The target was a HEPN domain-containing protein from Rhodothermales.

Target sequence: MSETSKSGEDPTEALLQKANQALDDASYLLEDDRVEAAMNRAYYAAFHAARAALLTEGEEPTSHAGILSRFSYHFVRTGRISEEVGKVLARAETDRNRADYDAFSVFEIQAAEDLVGDVSQFIEAVGQVIKNHRE

Starting nanobody (VHH), numbered sequentially along the chain: QVQLQESGGGLVQPGGSLRLSCAASGSISSFLSAGWYRQDPGKGRELVALIFKSGSKKYAGSVKGRFTISRDNAKNTVYLEMSSLKPEDTAVYYCNAVERSRGTGYQSFWGQGTQVTVSS

The predicted pose of the binder on its target:
């Protein structure tokens, strides 16, 4: 059926929109003191932004480890995204694994606010990469 | 729509100090983050310093201990105090702020840049 096969959306923009929406959710959750939920949405935002950037290089890794590795290769090691900004992606995976593994993990609101700030800068850097690719 | 205006750049000798200011047209207390990037000729923009909504701060390794970021929420201004300046600090410095944008996630704002030149 032609309707089921039509390509009406730009996948890079769709992923970036998912990242932006997730970060917006994280900010609202944090204002409501929903610390763990906010951190989870921030991690989601970072990984979708990374996937959006990787699409500009024609890559679609299917695992978090693959996303981390290929993002570092294309953007961090090349200096297209600074190491300090890119570190959030590796930290997001580490923190997510710790939260999943350690049922008694407690996250401070300060750490969650810092994470949201770090992810906002990561999405900004990815946006610059996507904009430069399309120029 | 937030506008950012940098000031305080200029020519300074090595070892000198400068204070950069970034005045925002709206409230800065709601920013997810604000900070400073710099750009060398022929390179992309490099993070210098960030201040988060929480008040926490992050610095590039090359400036840690020499630069201090701060903000004044009443004046809607973000500052970068630069000391012990070196020739490699020569760059255009850009203020950046990110805030939540309704319906689409976030919105980023950049200033026009201010030149800092460190030379004898």
């Amino acid at each position: 059926m032609s309707e089921t096969s039509k390509s009406g959306e730009d996948p890079t923009e769709a992923l970036l929109q998912k990242a932006n929406q997730a970060l917006d959710d994280a900010s609202y959750l944090l204002e409501d003191d929903r610390v763990e939920a906010a951190m989870n949405r921030a991690y989601y935002a970072a990984f979708h932004a990374a996937r959006a950037a990787l699409l500009t290089e024609g890559e679609e890794p299917t695992s978090h480890a693959g996303i981390l590795s290929r993002f570092s290769y294309h953007f961090v090691r090349t200096g297209r995204i600074s190491e300090e900004v890119g570190k959030v992606l590796a930290r997001a995976e580490t923190d997510r694994n710790r939260a999943d593994y350690d049922a008694f993990s407690v996250f401070e609101i300060q750490a969650a606010e810092d994470l949201v700030g770090d992810v906002s800068q990561f999405i900004e850097a990815v946006g610059q990469v996507i904009k430069n690719h399309r120029e | 729509q937030v506008q950012l205006q940098e000031s305080g750049g200029g020519l300074v000798q090595p070892g000198g100090s400068l204070r950069l200011s970034c005045a925002a047209s709206g409230s800065i207390s709601s920013f997810l983050s604000a900070g400073w990037y710099r750009q060398d000729p022929g390179k992309g923009r490099e993070l210098v310093a960030l201040i988060f909504k929480s008040g926490s701060k992050k610095y590039a390794g090359s400036v840690k201990g020499r630069f201090t970021i701060s903000r004044d929420n009443a004046k809607n201004t973000v500052y970068l105090e630069m000391s012990s300046l070196k020739p490699e600090d020569t760059a255009v410095y850009y203020c950046n702020a990110v805030e939540r944008s309704r319906g689409t996630g976030y919105q980023s704002f950049w200033g026009q840049g201010t030149q800092v030149t460190v030379s004898s």

All structures and changes in binding described here came from computation, not from measurement.

The first design carried p.Ser33Tyr in CDR1, where the serine had hydrogen-bonded to target Ser120 and Gln121 and rested against the latter. Computed binding went down sharply, and the starting nanobody remained the incumbent. The variant could not be placed reliably on the target, perhaps because a large ring did not fit where a small hydroxyl had met the helix.

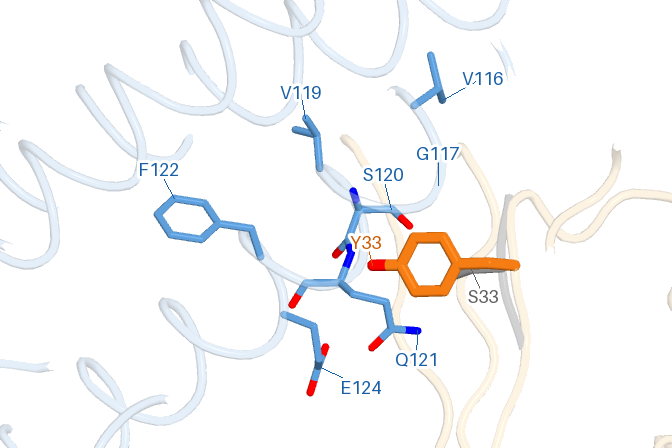
The p.Ser33Tyr variant is laid onto the earlier pose near target Gly117, Ser120 and Gln121, with the old side chain gray, the new one orange and target residues blue. Only one of the repeated predictions is pictured each time, with dashes for its possible hydrogen bonds; the text follows the consensus of the predictions, so the two can differ.

In CDR3, p.Arg100Trp replaced an arginine that lay against target Asp24, Ser27 and Tyr28 and formed a salt bridge with Glu31. The predicted gain was large, and this design became the incumbent. The tryptophan hydrogen-bonded to Asp24 and packed against Ser27, Tyr28 and Glu31, while binder Lys58 gained contact with target Glu84. A broad, rigid indole with its own hydrogen-bond donor probably suited this helical surface well enough to outweigh the lost salt bridge.

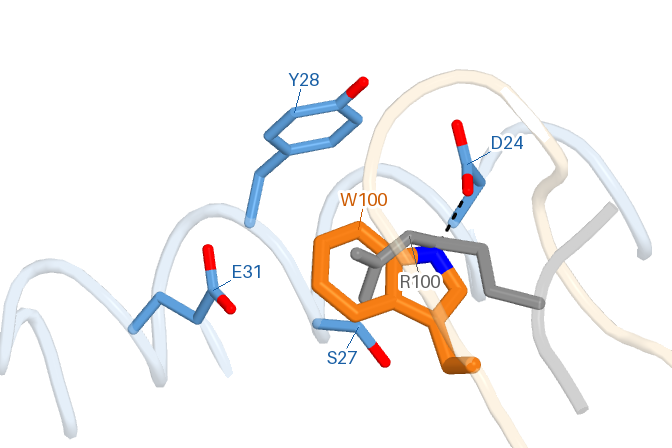
The p.Arg100Trp substitution is shown with target Asp24, Ser27, Tyr28 and Glu31.

The substitution p.Ser54Pro altered a CDR2 serine that hydrogen-bonded to target Asp114. The design ranked far lower and was set aside. The nanobody adopted a different pose, with the proline against target Ser27, Tyr28 and Glu31. Proline restricts the backbone and has neither a hydroxyl nor an amide hydrogen, so it may have disrupted the loop's approach to Asp114.

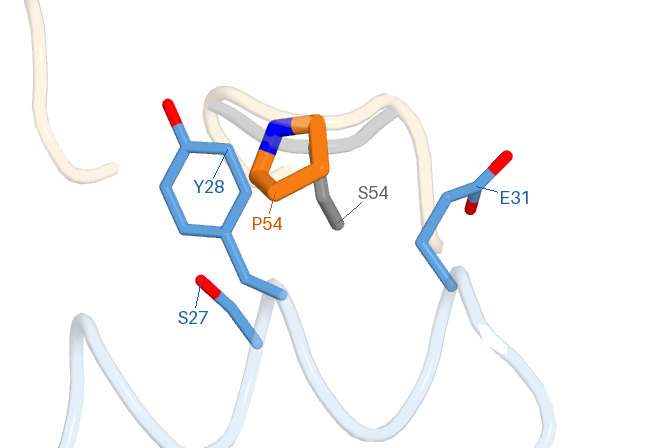
For p.Ser54Pro, the old binder is laid onto the new pose beside target Ser27, Tyr28 and Glu31.

Next, p.Arg102Pro replaced a CDR3 arginine that leaned on target Tyr28 and formed salt bridges with Glu31 and Asp32. The modelled interface deteriorated severely, leaving the incumbent in place. The pose changed, and the proline only grazed target Gly8. Loss of charge pairing, a constrained loop, or both could have been responsible.

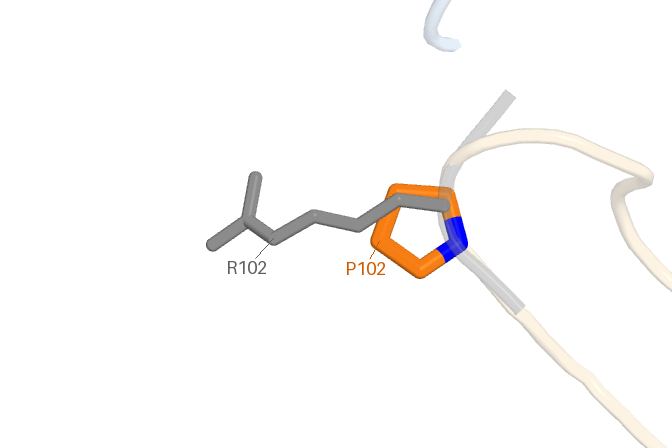
The site of p.Arg102Pro is shown with the old binder laid onto the new pose.

Farther along CDR3, p.Ser108Tyr changed a serine that hydrogen-bonded to target Glu124. Computed binding went up, and the substitution joined Trp100 in the incumbent. The tyrosine packed against target Ser120 and Glu124 and hydrogen-bonded to the Ser120 backbone; elsewhere, binder Ser54 came against target Gln110. The ring probably covered more of the helix while still offering a hydroxyl.

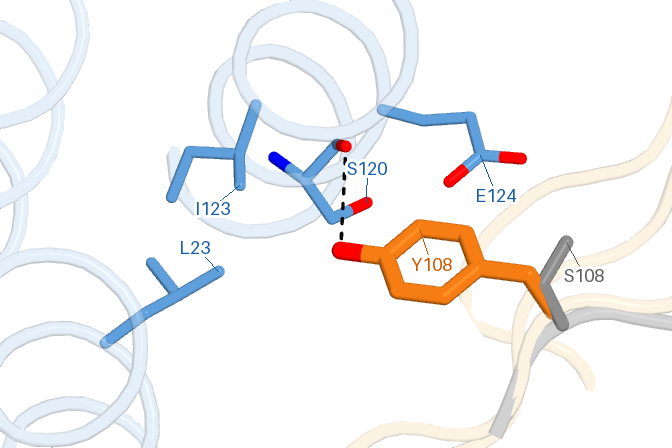
Target Leu23, Ser120, Ile123 and Glu124 are drawn around p.Ser108Tyr.

On this background, p.Ser33Tyr was tried again, with the serine now hydrogen-bonded only to target Gln121. The result was a predicted loss, and serine stayed. The tyrosine rested on target Gly117 and Gln121 without that hydrogen bond, and the bond from binder Asn96 to Gln121 also disappeared. The added bulk apparently disturbed the polar network around the glutamine.

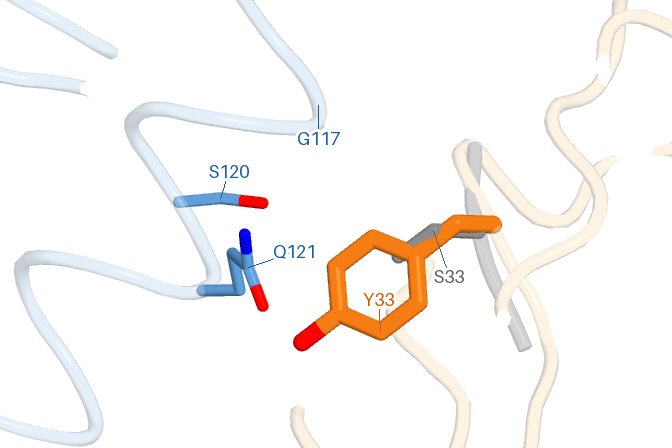
The p.Ser33Tyr substitution appears beside target Gly117, Ser120 and Gln121.

With p.Arg102Tyr, an aromatic residue replaced the arginine that touched target Tyr28 and paired with Glu31. The modelled interaction became much weaker, and arginine was retained. No dependable pose emerged from which to read new contacts. Since tyrosine and proline both fared poorly here, the missing positive charge was a plausible common cause.

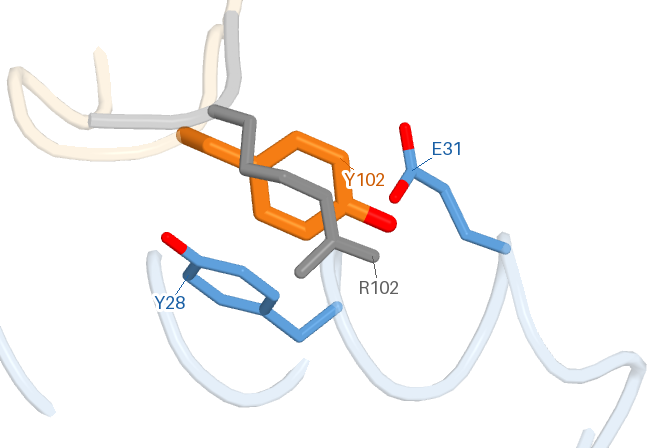
The p.Arg102Tyr variant is superimposed on the earlier pose beside target Tyr28 and Glu31.

The design with p.Ser54Gly removed a side chain from a residue that contacted target Gln110 and hydrogen-bonded to Asp114. Computed binding was essentially unchanged, so the incumbent stood. Glycine bonded to Asp114 through its backbone, and binder Ser56 gained a similar bond. The hydroxyl thus seemed dispensable if the backbone could donate instead, an option that proline had lacked.

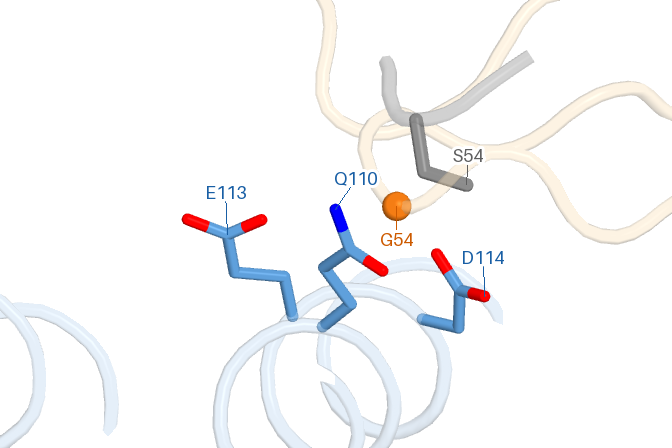
The p.Ser54Gly site is shown with target Gln110, Glu113 and Asp114.

At the base of CDR3, p.Val98Asn replaced a valine that only brushed target Ser120 and Gln121. This design ranked lower and was not kept. Asparagine formed a hydrogen bond to Ser120, but binder Tyr37 no longer packed against target Gln121, and the backbone of binder Gly103 lost its bond to target Tyr28. The new bond may not have repaid these losses and the cost of stripping water from an amide.

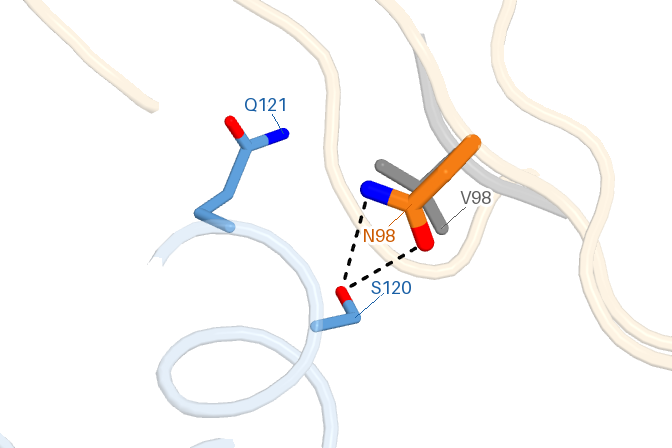
Target Ser120 and Gln121 are shown next to p.Val98Asn.

The substitution p.Tyr106Val shortened a CDR3 side chain that lay across target Leu23, Asp24, Ser27, Val116 and Ser120 and hydrogen-bonded to Ser27. The modelled interface improved, and Val106 was carried forward with Trp100 and Tyr108. Valine touched only Leu23 and Asp24, but binder Leu32 now settled against target Leu23, Val116 and Ser120. Removing the ring probably made room for this leucine, a benefit that seemed to outweigh losses such as the bond from binder Tyr108 to the target Ser120 backbone.

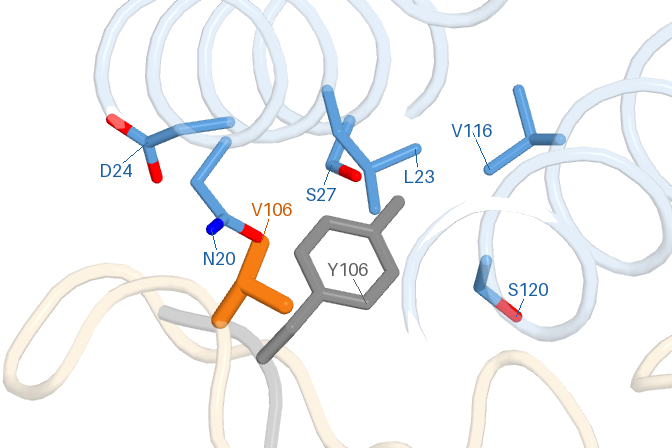
The p.Tyr106Val substitution is shown among target Asn20, Leu23, Asp24, Ser27, Val116 and Ser120.

In the next design, p.Tyr108His exchanged the tyrosine, which now hydrogen-bonded to target Asn20 and rested on Glu124. A large predicted loss followed, and tyrosine stayed. Histidine packed against Glu124 and hydrogen-bonded to it but made no bond to Asn20, and binder Arg102 lost its salt bridge to target Asp32. The smaller ring may have been too short to span the two target helices.

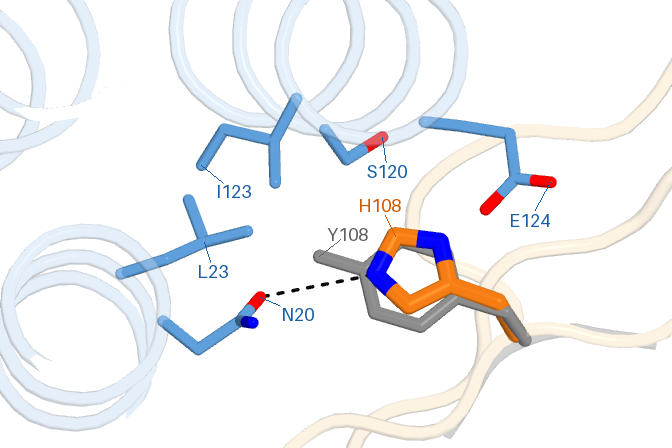
Target Asn20, Leu23, Ser120, Ile123 and Glu124 surround p.Tyr108His.

The substitution p.Ser33Tyr was then made in the current incumbent, whose serine touched target Gly117 and Gln121 and hydrogen-bonded to Ser120 and Gln121. Computed binding fell steeply, and the design was dropped. Tyrosine lay against Ser120 and Gln121 but bonded to neither, and binder Asn96 again lost its bond to Gln121. The changes in CDR3 had evidently not made this site hospitable to a ring.

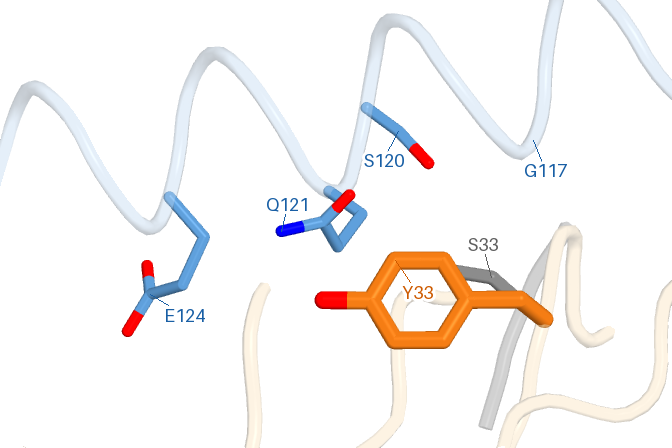
The p.Ser33Tyr substitution is drawn with target Gly117, Ser120, Gln121 and Glu124.

In CDR2, p.Tyr59His changed a residue in only glancing contact with target Glu84. The design ranked about level with the incumbent and did not replace it. Histidine likewise just skimmed Glu84, suggesting that this position was too peripheral for the exchange to matter.

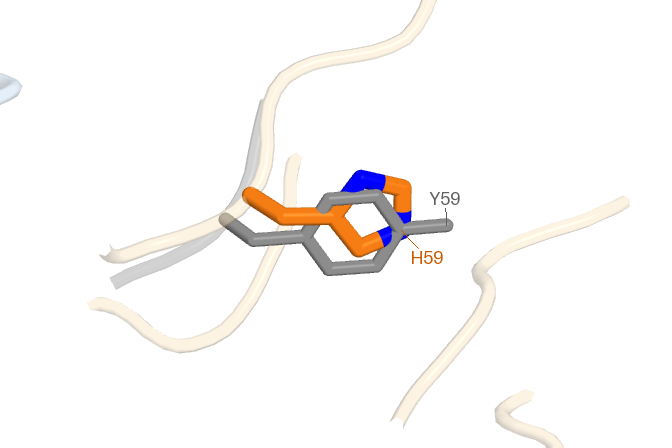
The old and new side chains of p.Tyr59His are shown.

Another design, p.Tyr108Arg, put a positive charge in place of the ring that bonded to target Asn20 and lay against Glu124. The modelled interaction got far weaker, and the incumbent was unchanged. Arginine found no consistent partner on the target, and binder Leu32, Leu47 and Ser54 lost their respective contacts with target Ser120, Val85 and Glu113. A flexible charged chain apparently could not replace the ring's shape, even at a position that had faced a glutamate.

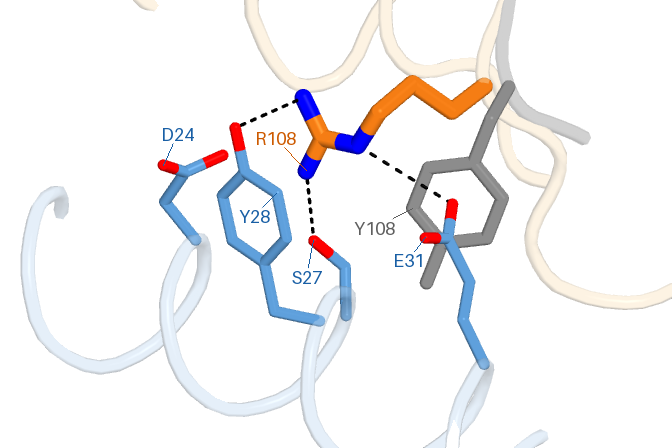
For p.Tyr108Arg, the old binder is laid onto the new pose, with target Asp24, Ser27, Tyr28 and Glu31 drawn.

With p.Ser33Ile, a branched nonpolar residue replaced the serine that contacted target Gly117 and hydrogen-bonded to Ser120 and Gln121. Computed binding went down, and serine was kept. Isoleucine packed against Gly117 and Gln121 without hydrogen bonds, while binder Leu32 lost contact with target Leu23 and Ser120. As with tyrosine, extra bulk and the loss of a closely placed hydroxyl were the likely causes.

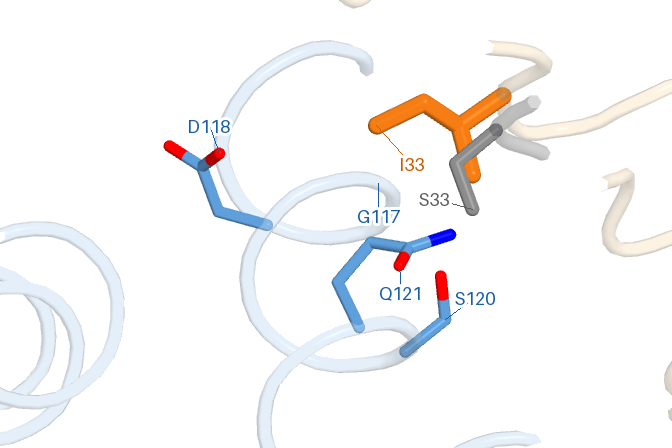
The p.Ser33Ile substitution appears with target Gly117, Asp118, Ser120 and Gln121.

The best design overall was p.Arg100Trp + p.Tyr106Val + p.Ser108Tyr. It ranked far higher than the starting nanobody, and its interface was predicted with confidence.

Final sequence: QVQLQESGGGLVQPGGSLRLSCAASGSISSFLSAGWYRQDPGKGRELVALIFKSGSKKYAGSVKGRFTISRDNAKNTVYLEMSSLKPEDTAVYYCNAVEWSRGTGVQYFWGQGTQVTVSS

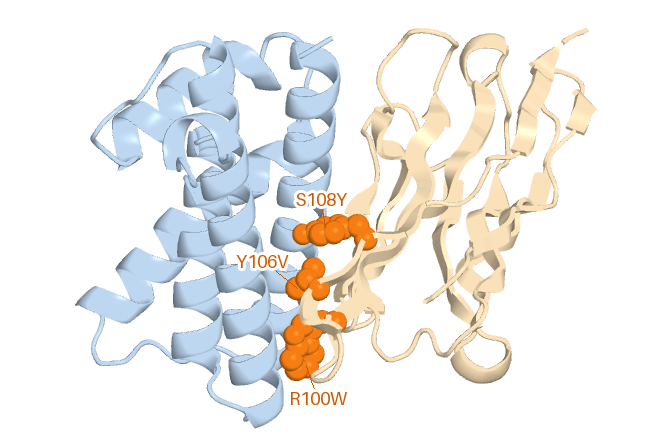
The final complex is shown with the target pale blue, the binder pale orange and the side chains that differ from the start as orange spheres.

Against this helical, largely acidic surface, the predictions favored a binder with Trp100 spread over target Asp24, Ser27, Tyr28 and Glu31, positively charged Arg102 beside target Glu31 and Asp32, and Tyr108 reaching from target Glu124 to Asn20. They preferred compact valine at binder position 106, which appeared to leave Leu32 room on target Leu23 and Val116. Around target Gln121, they favored the binder's small, polar Ser33, accompanied by hydrogen bonds from Tyr37 and Asn96. In CDR2, donors at positions 54 and 56 met target Asp114, while binder Phe52 and Lys58, neither of which was varied, engaged target Asp118. The predictions disfavored bulk at binder position 33, proline at 54, asparagine at 98, uncharged proline or tyrosine at 102, and histidine or arginine at 108.